Mutating a minibinder against a Clostridium RelE/ParE family toxin

The surface covered by the binder was mostly helical, with a mix of hydrophobic, polar and charged side chains. It belonged to a type II toxin-antitoxin system RelE/ParE family toxin from Clostridium. All structures were computed, so every effect on binding is a prediction rather than a measurement.

Target sequence: MQNTITYSPHYNKKINKIFDDLECISTARMARFLKSYINAIETITIYANSSSNPNEKRLQMLNYKFKFFDEYVLIYRISNSNIIKMRDIYSQNENYQEYI

Starting binder, 94 residues: SLREELREILEELQEVQRALDEEAEDEETAERYEEIAEEQGEGFFDDAGFIRPLFRIVDDDDVDDELLEQVIRFLRRRLRRGRRQLREVRRQRQ

A model of the two together, with the target as the first chain:
Amino acid sequence: MQNTITYSPHYNKKINKIFDDLECISTARMARFLKSYINAIETITIYANSSSNPNEKRLQMLNYKFKFFDEYVLIYRISNSNIIKMRDIYSQNENYQEYI
Amino acid sequence: SLREELREILEELQEVQRALDEEAEDEETAERYEEIAEEQGEGFFDDAGFIRPLFRIVDDDDVDDELLEQVIRFLRRRLRRGRRQLREVRRQRQ
């Protein structure tokens, strides 16, 4: 079964910032990020429920999931009818569960 | 070549993005565009922000063909969905 992802404007702004930052480092670093990112998106579209659950009960009840890839984590919700709402992206080094 | 193919896809994505942005300047169309995105369950990326860095991938000789093929496949699926959305938006305006 294949899910469909919608992307929030907030997410779009953050992913674009990450691309800009990685481009400033090197093309090689950006290429490694991109390979991991594409694999993560494809995995989510096929296996949305296989990603990690948040620790907080409130987020669990809202069907939030965390997909780890490269040095980042994608934060998304599974909505009805196999629609995935991509909400945010953080570095894994951030205390991201406090900001959701 | 794969690099030429990738560049062409990126240019086509830019054209689709520009066309969708132009259609969305009309307020009624912008509302319907949001409805179409919700119905299809997949919104558009802000392609301007991620397309520009990918042009650098095209120009870097050290990027291997496996990654180029992955990116091409990913972008072709994105392009097909963007074109479908553009056709739907334009059909409703005409």
């Amino acid at each position: 079964m294949q899910n469909t992802i919608t992307y929030s404007p907030h997410y779009n702004k953050k992913i674009n910032k990450i691309f800009d930052d990685l481009e400033c480092i090197s093309t090689a670093r950006m290429a490694r990020f991109l390979k991991s990112y594409i694999n993560a998106i494809e995995t989510i579209t096929i296996y949305a429920n296989s990603s990690s659950n948040p620790n907080e009960k409130r987020l669990q009840m809202l069907n939030y999931k965390f997909k780890f890839f490269d040095e980042y984590v994608l934060i998304y919700r599974i909505s009805n009818s196999n629609i995935i709402k991509m909400r945010d992206i953080y570095s894994q080094n951030e205390n991201y569960q406090e900001y959701i | 070549s794969l690099r030429e193919e990738l560049r062409e896809i990126l240019e086509e994505l830019q054209e689709v993005q520009r066309a969708l942005d132009e259609e969305a300047e009309d307020e009624e169309t912008a509302e319907r565009y949001e409805e179409i995105a919700e119905e299809q369950g997949e919104g558009f990326f802000d392609d301007a922000g991620f397309i520009r860095p990918l042009f650098r991938i095209v120009d870097d000789d050290d990027v291997d063909d496996e990654l180029l093929e992955q990116v091409i496949r990913f972008l072709r699926r994105r392009l097909r969905r963007g074109r479908r959305q553009l056709r739907e938006v334009r059909r409703q305006r005409q």

A script chose the mutations and applied each round to the running best, initially the starting binder.

1. The binder received F to E at position 45, F to L at position 50 and G to Q at position 82. F50, in helix 3, had rested against target F19, while loop residue F45 and helix 4 residue G82 had no lasting contacts. The result was predicted to be a looser binder than the running best. E45 reached target Y7, L50 kept target F19 and Q82 stayed free, but binder I57 lost target M30. Leucine may have fitted less well, though the three effects could not be separated.

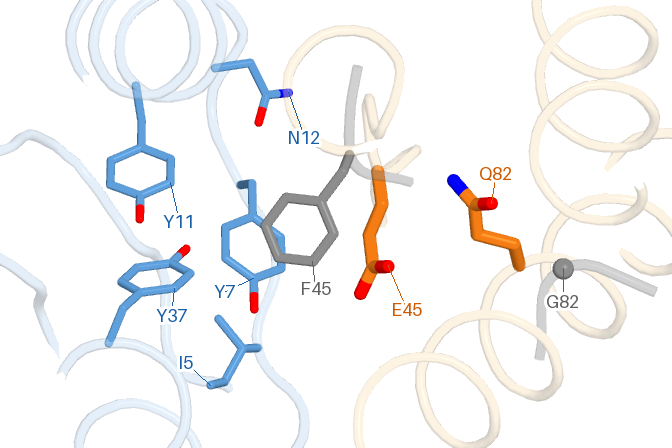
F to E at position 45 and G to Q at position 82, with old side chains gray, new ones orange, and target I5, Y7, Y11, N12 and Y37 blue. Each close-up shows one of several predicted models, with close polar atoms joined by dashes; the text goes by what most predictions agree on, which may be fewer bonds.

2. G to Y at position 49 replaced a helix 3 glycine that grazed target N16, F19 and D20. My read of the prediction was a probable loss in affinity. The variant could not be placed reliably on the target, perhaps because the helix ran too close to the surface to admit a side chain here.

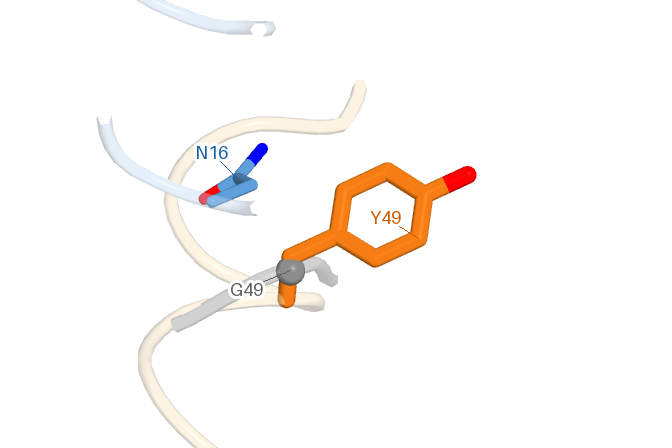
G to Y at position 49, with target N16.

3. Q to R at position 70 changed a helix 4 residue that hydrogen-bonded to target N39. The takeaway was that predicted binding deteriorated sharply. No dependable complex emerged. Arginine's positive charge may have been unwelcome near target K35.

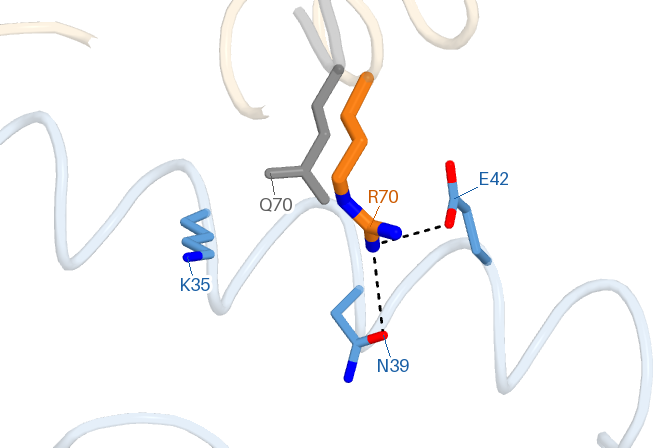
Q to R at position 70, with target K35, N39 and E42.

4. This round combined Q to I at position 40, P to Y at position 53 and F to Y at position 74. Q40, in helix 2, had no stable partner; P53, in helix 3, nestled against target F19, E23 and M30; and F74, in helix 4, lay on target I38. Their effect on modelled binding was to weaken it greatly. The binder's placement became uncertain. A large ring may not have fitted proline's compact site, although no mutation was tested alone.

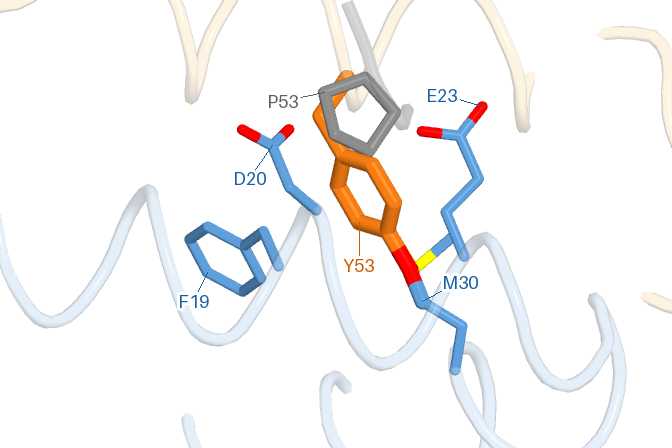
P to Y at position 53, with target F19, D20, E23 and M30.

5. The mutations were F to Q at position 45, A to S at position 48 in helix 3, and Q to M at position 70. Of the old residues, only Q70 had a steady contact, its hydrogen bond to target N39. The predicted grip tightened greatly, and this variant became the running best. M70 packed against target K35 and I38, S48 brushed target N16 and Q45 remained free, while binder R52 lost its salt bridge to target D20. Methionine plausibly suited the isoleucine and the lysine's hydrocarbon stem, but the gain belonged to all three mutations as a set.

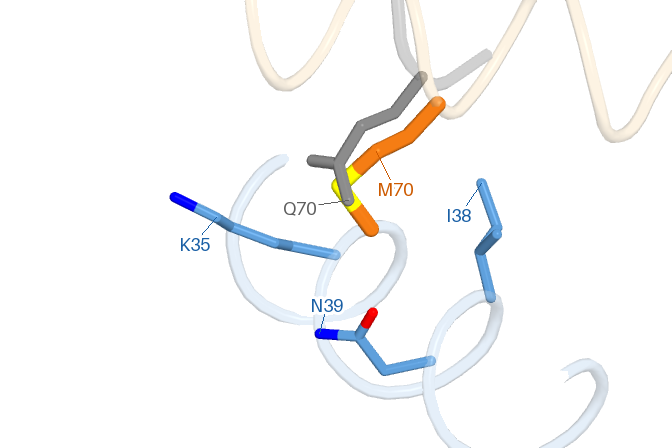
Q to M at position 70, with target K35, I38 and N39.

6. R to Y at position 81 altered a helix 4 residue lying against target Y7. Computed affinity stayed about level, and the mutation was not kept. Y81 only skimmed target I5 and T6, suggesting that the arginine's packing had contributed little.

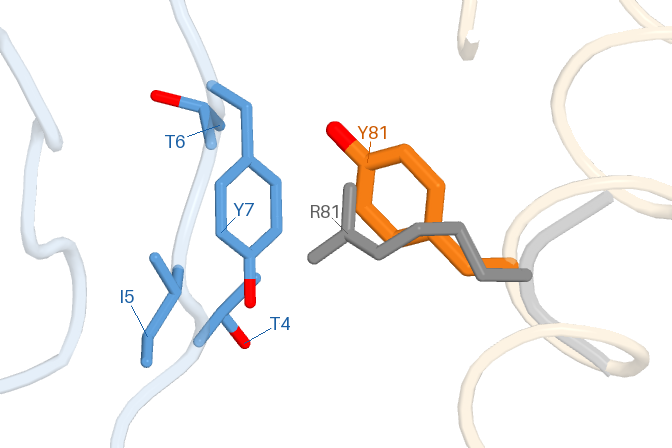
R to Y at position 81, with target T4, I5, T6 and Y7.

7. G to V at position 49, R to N at position 52 and V to I at position 71 were evaluated together. In the running best, the G49 backbone hydrogen-bonded to target N16, R52 in helix 3 paired with target E23, and V71 in helix 4 touched target I38. The resulting binder was predicted to be much looser. V49 packed against target N16 without the hydrogen bond, N52 had no partner, and I71 retained target I38. Binder L54 also lost target L34, so valine may have pushed helix 3 out of place, with the missing salt bridge another possible cost.

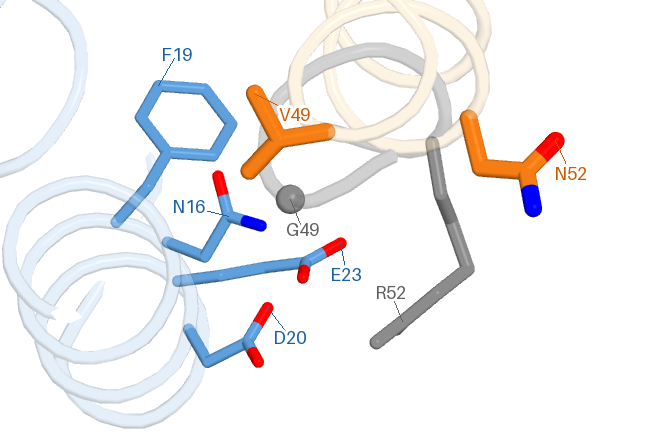
G to V at position 49 and R to N at position 52, with target N16, F19, D20 and E23.

8. G to N at position 49 changed only the glycine whose backbone bonded to target N16. I read the prediction as a probable large loss in affinity. Side-chain packing on target N16 again replaced the hydrogen bond, and binder F74 picked up target I41. Aromatic, branched and polar replacements had all appeared in poorer variants, which suggested a lack of room at this position.

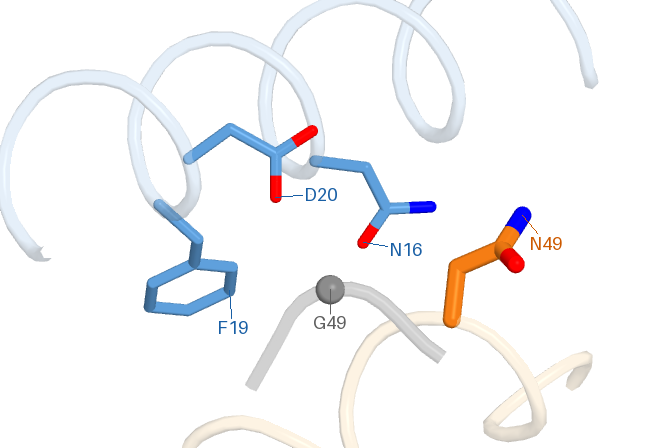
G to N at position 49, with target N16, F19 and D20.

9. This round made Q to Y at position 40, L to G at position 54 and R to N at position 77. Q40 lightly touched target T6 and K85, L54 in helix 3 sat against target L34, and R77 in helix 4 formed a salt bridge with target E42. The upshot was that computed binding deteriorated severely. There was no trustworthy bound arrangement to inspect. Glycine could have both removed hydrophobic packing and destabilized the helix, though its share was unknown.

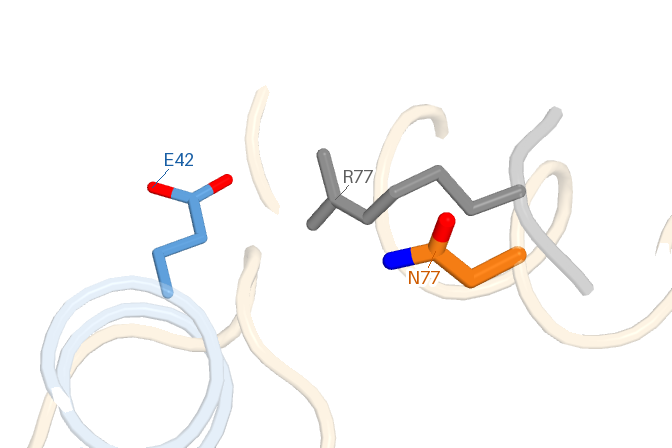
R to N at position 77, with target E42 and the variant laid onto the earlier design's pose.

10. The binder took D to T at position 46, I to H at position 57 and E to N at position 66. Loop residue D46 hydrogen-bonded to target N16 through backbone and side chain, I57 in helix 3 covered target A31 and L34, and E66 in helix 4 paired with target K35. Together the mutations weakened predicted binding. The binder shifted, T46 and N66 held no partners, and H57 packed against target E23, T27 and M30, hydrogen-bonding to the first two. Binder F50 gained target N16 and Y37, and binder D62 gained target A28. These additions apparently did not repay the lost interactions.

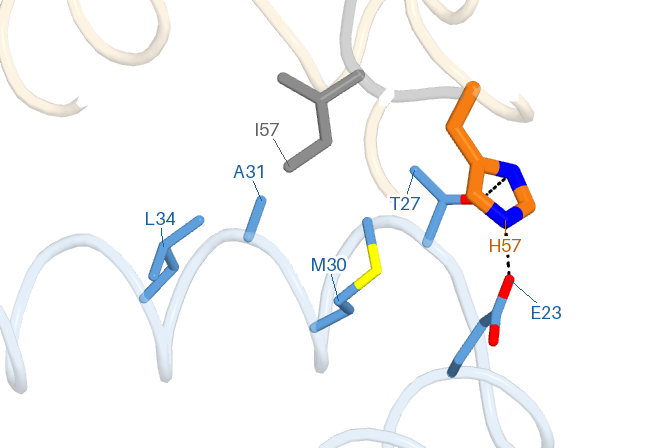
I to H at position 57, with target E23, T27, M30, A31 and L34.

11. R to Y at position 73 replaced a helix 4 arginine that formed a salt bridge with target E42. The variant's modelled grip loosened. Y73 hardly reached that glutamate, although binder R52 regained its pairing with target D20. A neutral ring was probably a poor substitute for a complementary charge.

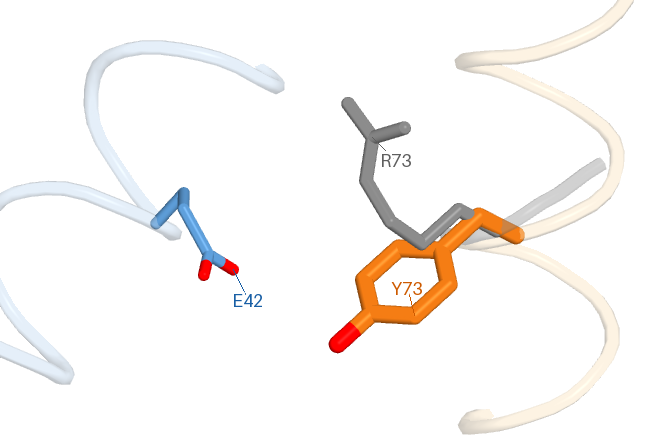
R to Y at position 73, with target E42.

12. The mutations were G to L at position 41, G to V at position 43 and R to E at position 56. The two loop glycines made backbone-to-backbone hydrogen bonds with target S8 and Y7, respectively, and R56 in helix 3 lay against target E23 in a salt bridge. Predicted affinity fell steeply, and no reliable binding mode was found. Side chains may have denied the loop a shape accessible to glycine, while the charge reversal could have repelled target E23.

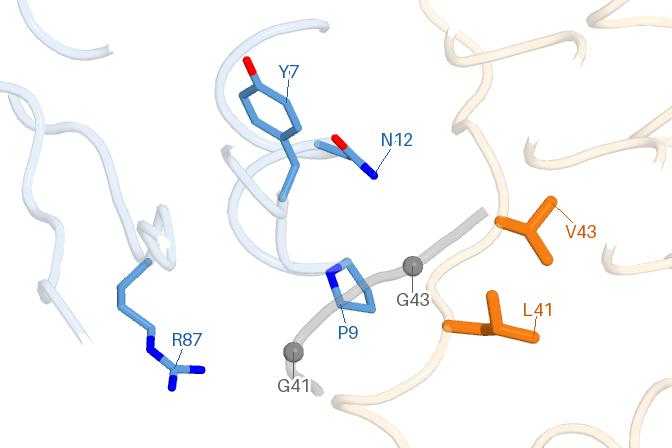
G to V at position 43 and G to L at position 41, with target Y7, P9, N12 and R87 and the variant laid onto the earlier design's pose.

13. Under evaluation was D to S at position 47, a loop residue in glancing contact with target N16. The result was a far looser binder by prediction. S47 held no contact, the binder moved, and its F50 met target Y37. Aspartate may have supported the loop's shape, but direct contacts did not explain so large a loss.

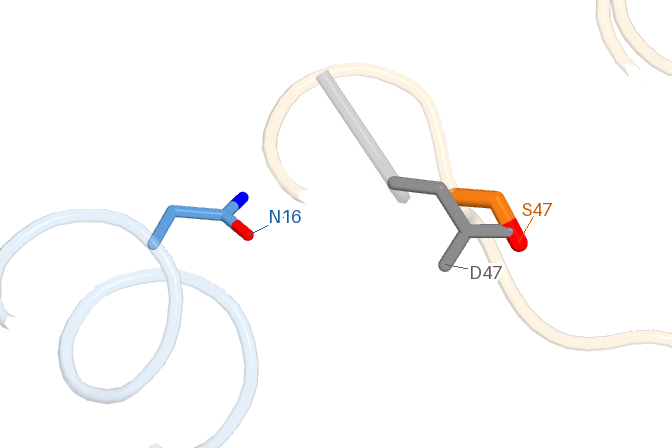
D to S at position 47, with target N16.

14. E to S at position 39 shortened a helix 2 residue that just reached target K85. My read of the model was that affinity probably dropped a long way. S39 had no lasting contact, and the loss of such a faint touch did not account for the result.

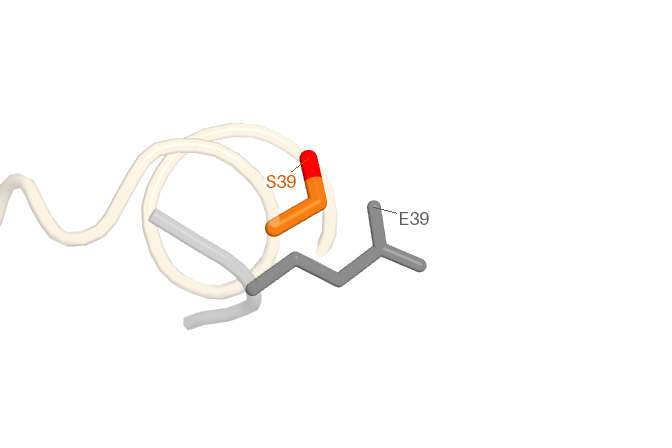
E to S at position 39, with no target residue close enough to be drawn.

15. This round joined E to Y at position 42, F to D at position 50 and M to Y at position 70. The binder's loop residue E42 lay on target T6, its F50 on target F19, and its M70 on target K35 and I38. The takeaway was a steep deterioration in expected binding. The complex was too uncertain for contacts to be read. A charge facing target F19 and a rigid ring at position 70 were both plausible causes.

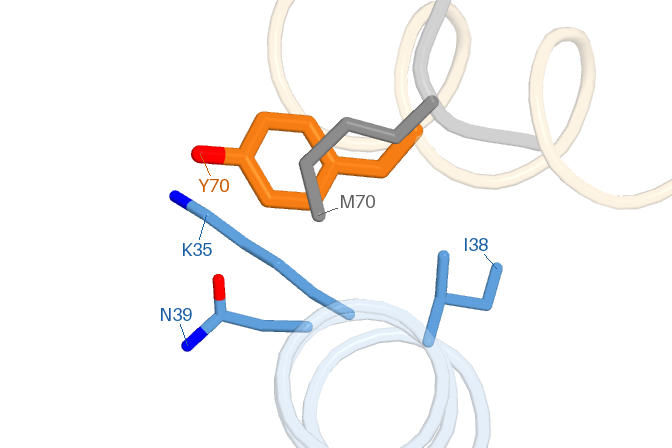
M to Y at position 70, with target K35, I38 and N39.

16. F to I at position 74 exchanged a ring that rested against target Y37 and I38. What this did to predicted binding was weaken it greatly. The variant had no convincing placement. Hydrophobicity alone seemed insufficient, perhaps because the shorter, branched isoleucine could not fill the ring's space.

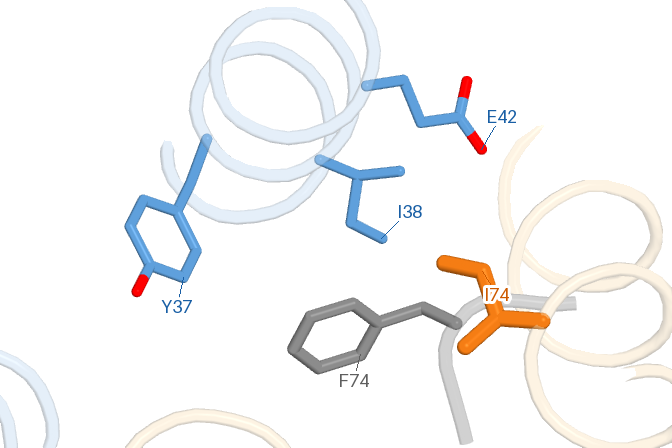
F to I at position 74, with target Y37, I38 and E42.

17. The binder received D to K at position 60, R to E at position 77 and R to L at position 81. Loop residue D60 touched target T27, R77 paired with target E42, and R81 lay against target Y7. The computed grip neither tightened nor loosened appreciably, and the running best stood. K60 only grazed target T27, while E77 and L81 had no steady partners, suggesting that the original contacts were dispensable.

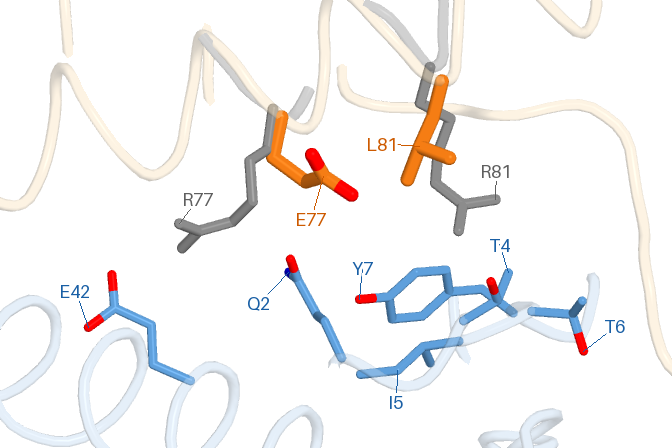
R to L at position 81 and R to E at position 77, with target Q2, T4, I5, T6, Y7 and E42.

18. F to M at position 50 replaced the helix 3 ring that lay on target F19. Predicted affinity rose, and the variant became the running best. M50 kept that contact, the backbone of binder G41 gained a hydrogen bond to target T6, and binder R52 packed against target E23. Flexible, unbranched methionine may have let the binder settle better while preserving hydrophobic contact, a combination that leucine and aspartate would not have offered.

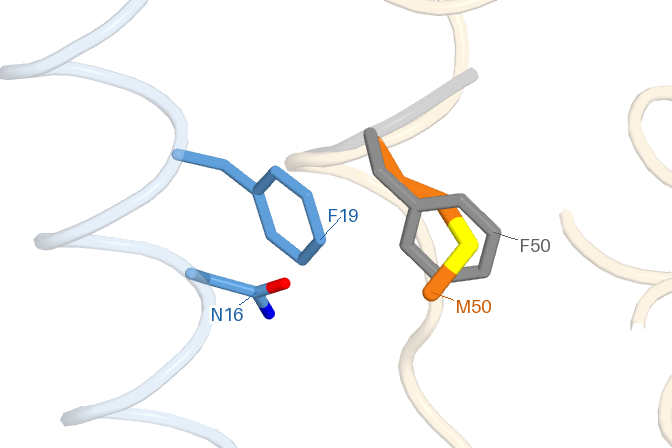
F to M at position 50, with target N16 and F19.

19. R to L at position 77 changed a helix 4 arginine that no longer had a steady target contact in the running best. The resulting binder was predicted to be about as tight, and the mutation was not adopted. L77 also stayed free, while binder D64 gained a salt bridge to target K35. Position 77 appeared to be peripheral.

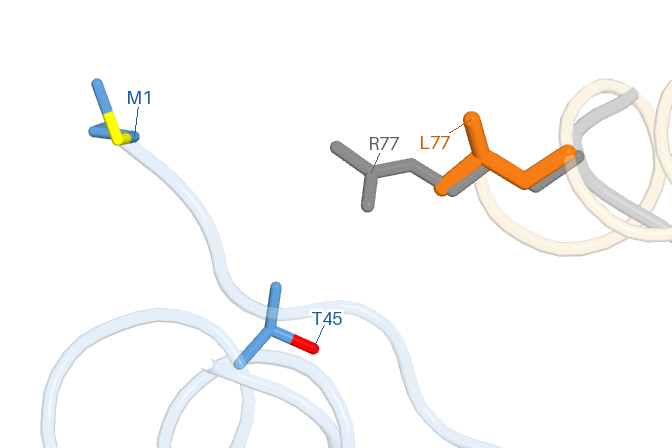
R to L at position 77, with target M1 and T45.

The best design overall came from round 18. It carried F to Q at position 45, A to S at position 48, F to M at position 50 and Q to M at position 70. Its interface was modelled with confidence, and it was predicted to bind far better than the starting binder.

Final binder: SLREELREILEELQEVQRALDEEAEDEETAERYEEIAEEQGEGFQDDSGMIRPLFRIVDDDDVDDELLEMVIRFLRRRLRRGRRQLREVRRQRQ

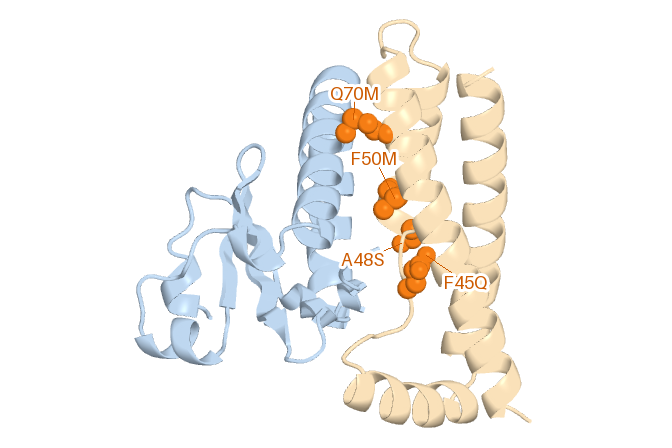
The final complex, with the target pale blue, the binder pale orange and side chains that differ from the start as orange spheres.

The predictions favored a closely fitted hydrophobic face on binder helices 3 and 4. Methionine was preferred at position 50, against target F19, and phenylalanine at position 74, against target I38. Methionine at position 70, beside target K35, I38 and N39, was part of the largest gain, though never tested alone. Binder P53, L54, I57, L67 and V71 completed the face over target M30, A31, L34 and I38.

Around that face, the predictions favored positive binder side chains opposite target glutamates: R73 for target E42 and, on evidence from combined mutations, R52 and R56 for target E23. They favored glycine at position 49, whose backbone bonded to target N16. Less directly, they supported keeping binder G41 and G43 along the target strand, D46 at target N16 and E66 at target K35. Binder E39 and D47 were also worth retaining, for reasons their contacts left unclear. The clearest changes to avoid were a side chain at position 49, arginine at position 70, tyrosine at position 73 and isoleucine at position 74, whereas positions 60, 77 and 81 tolerated the replacements in rounds 6, 17 and 19 with little predicted effect.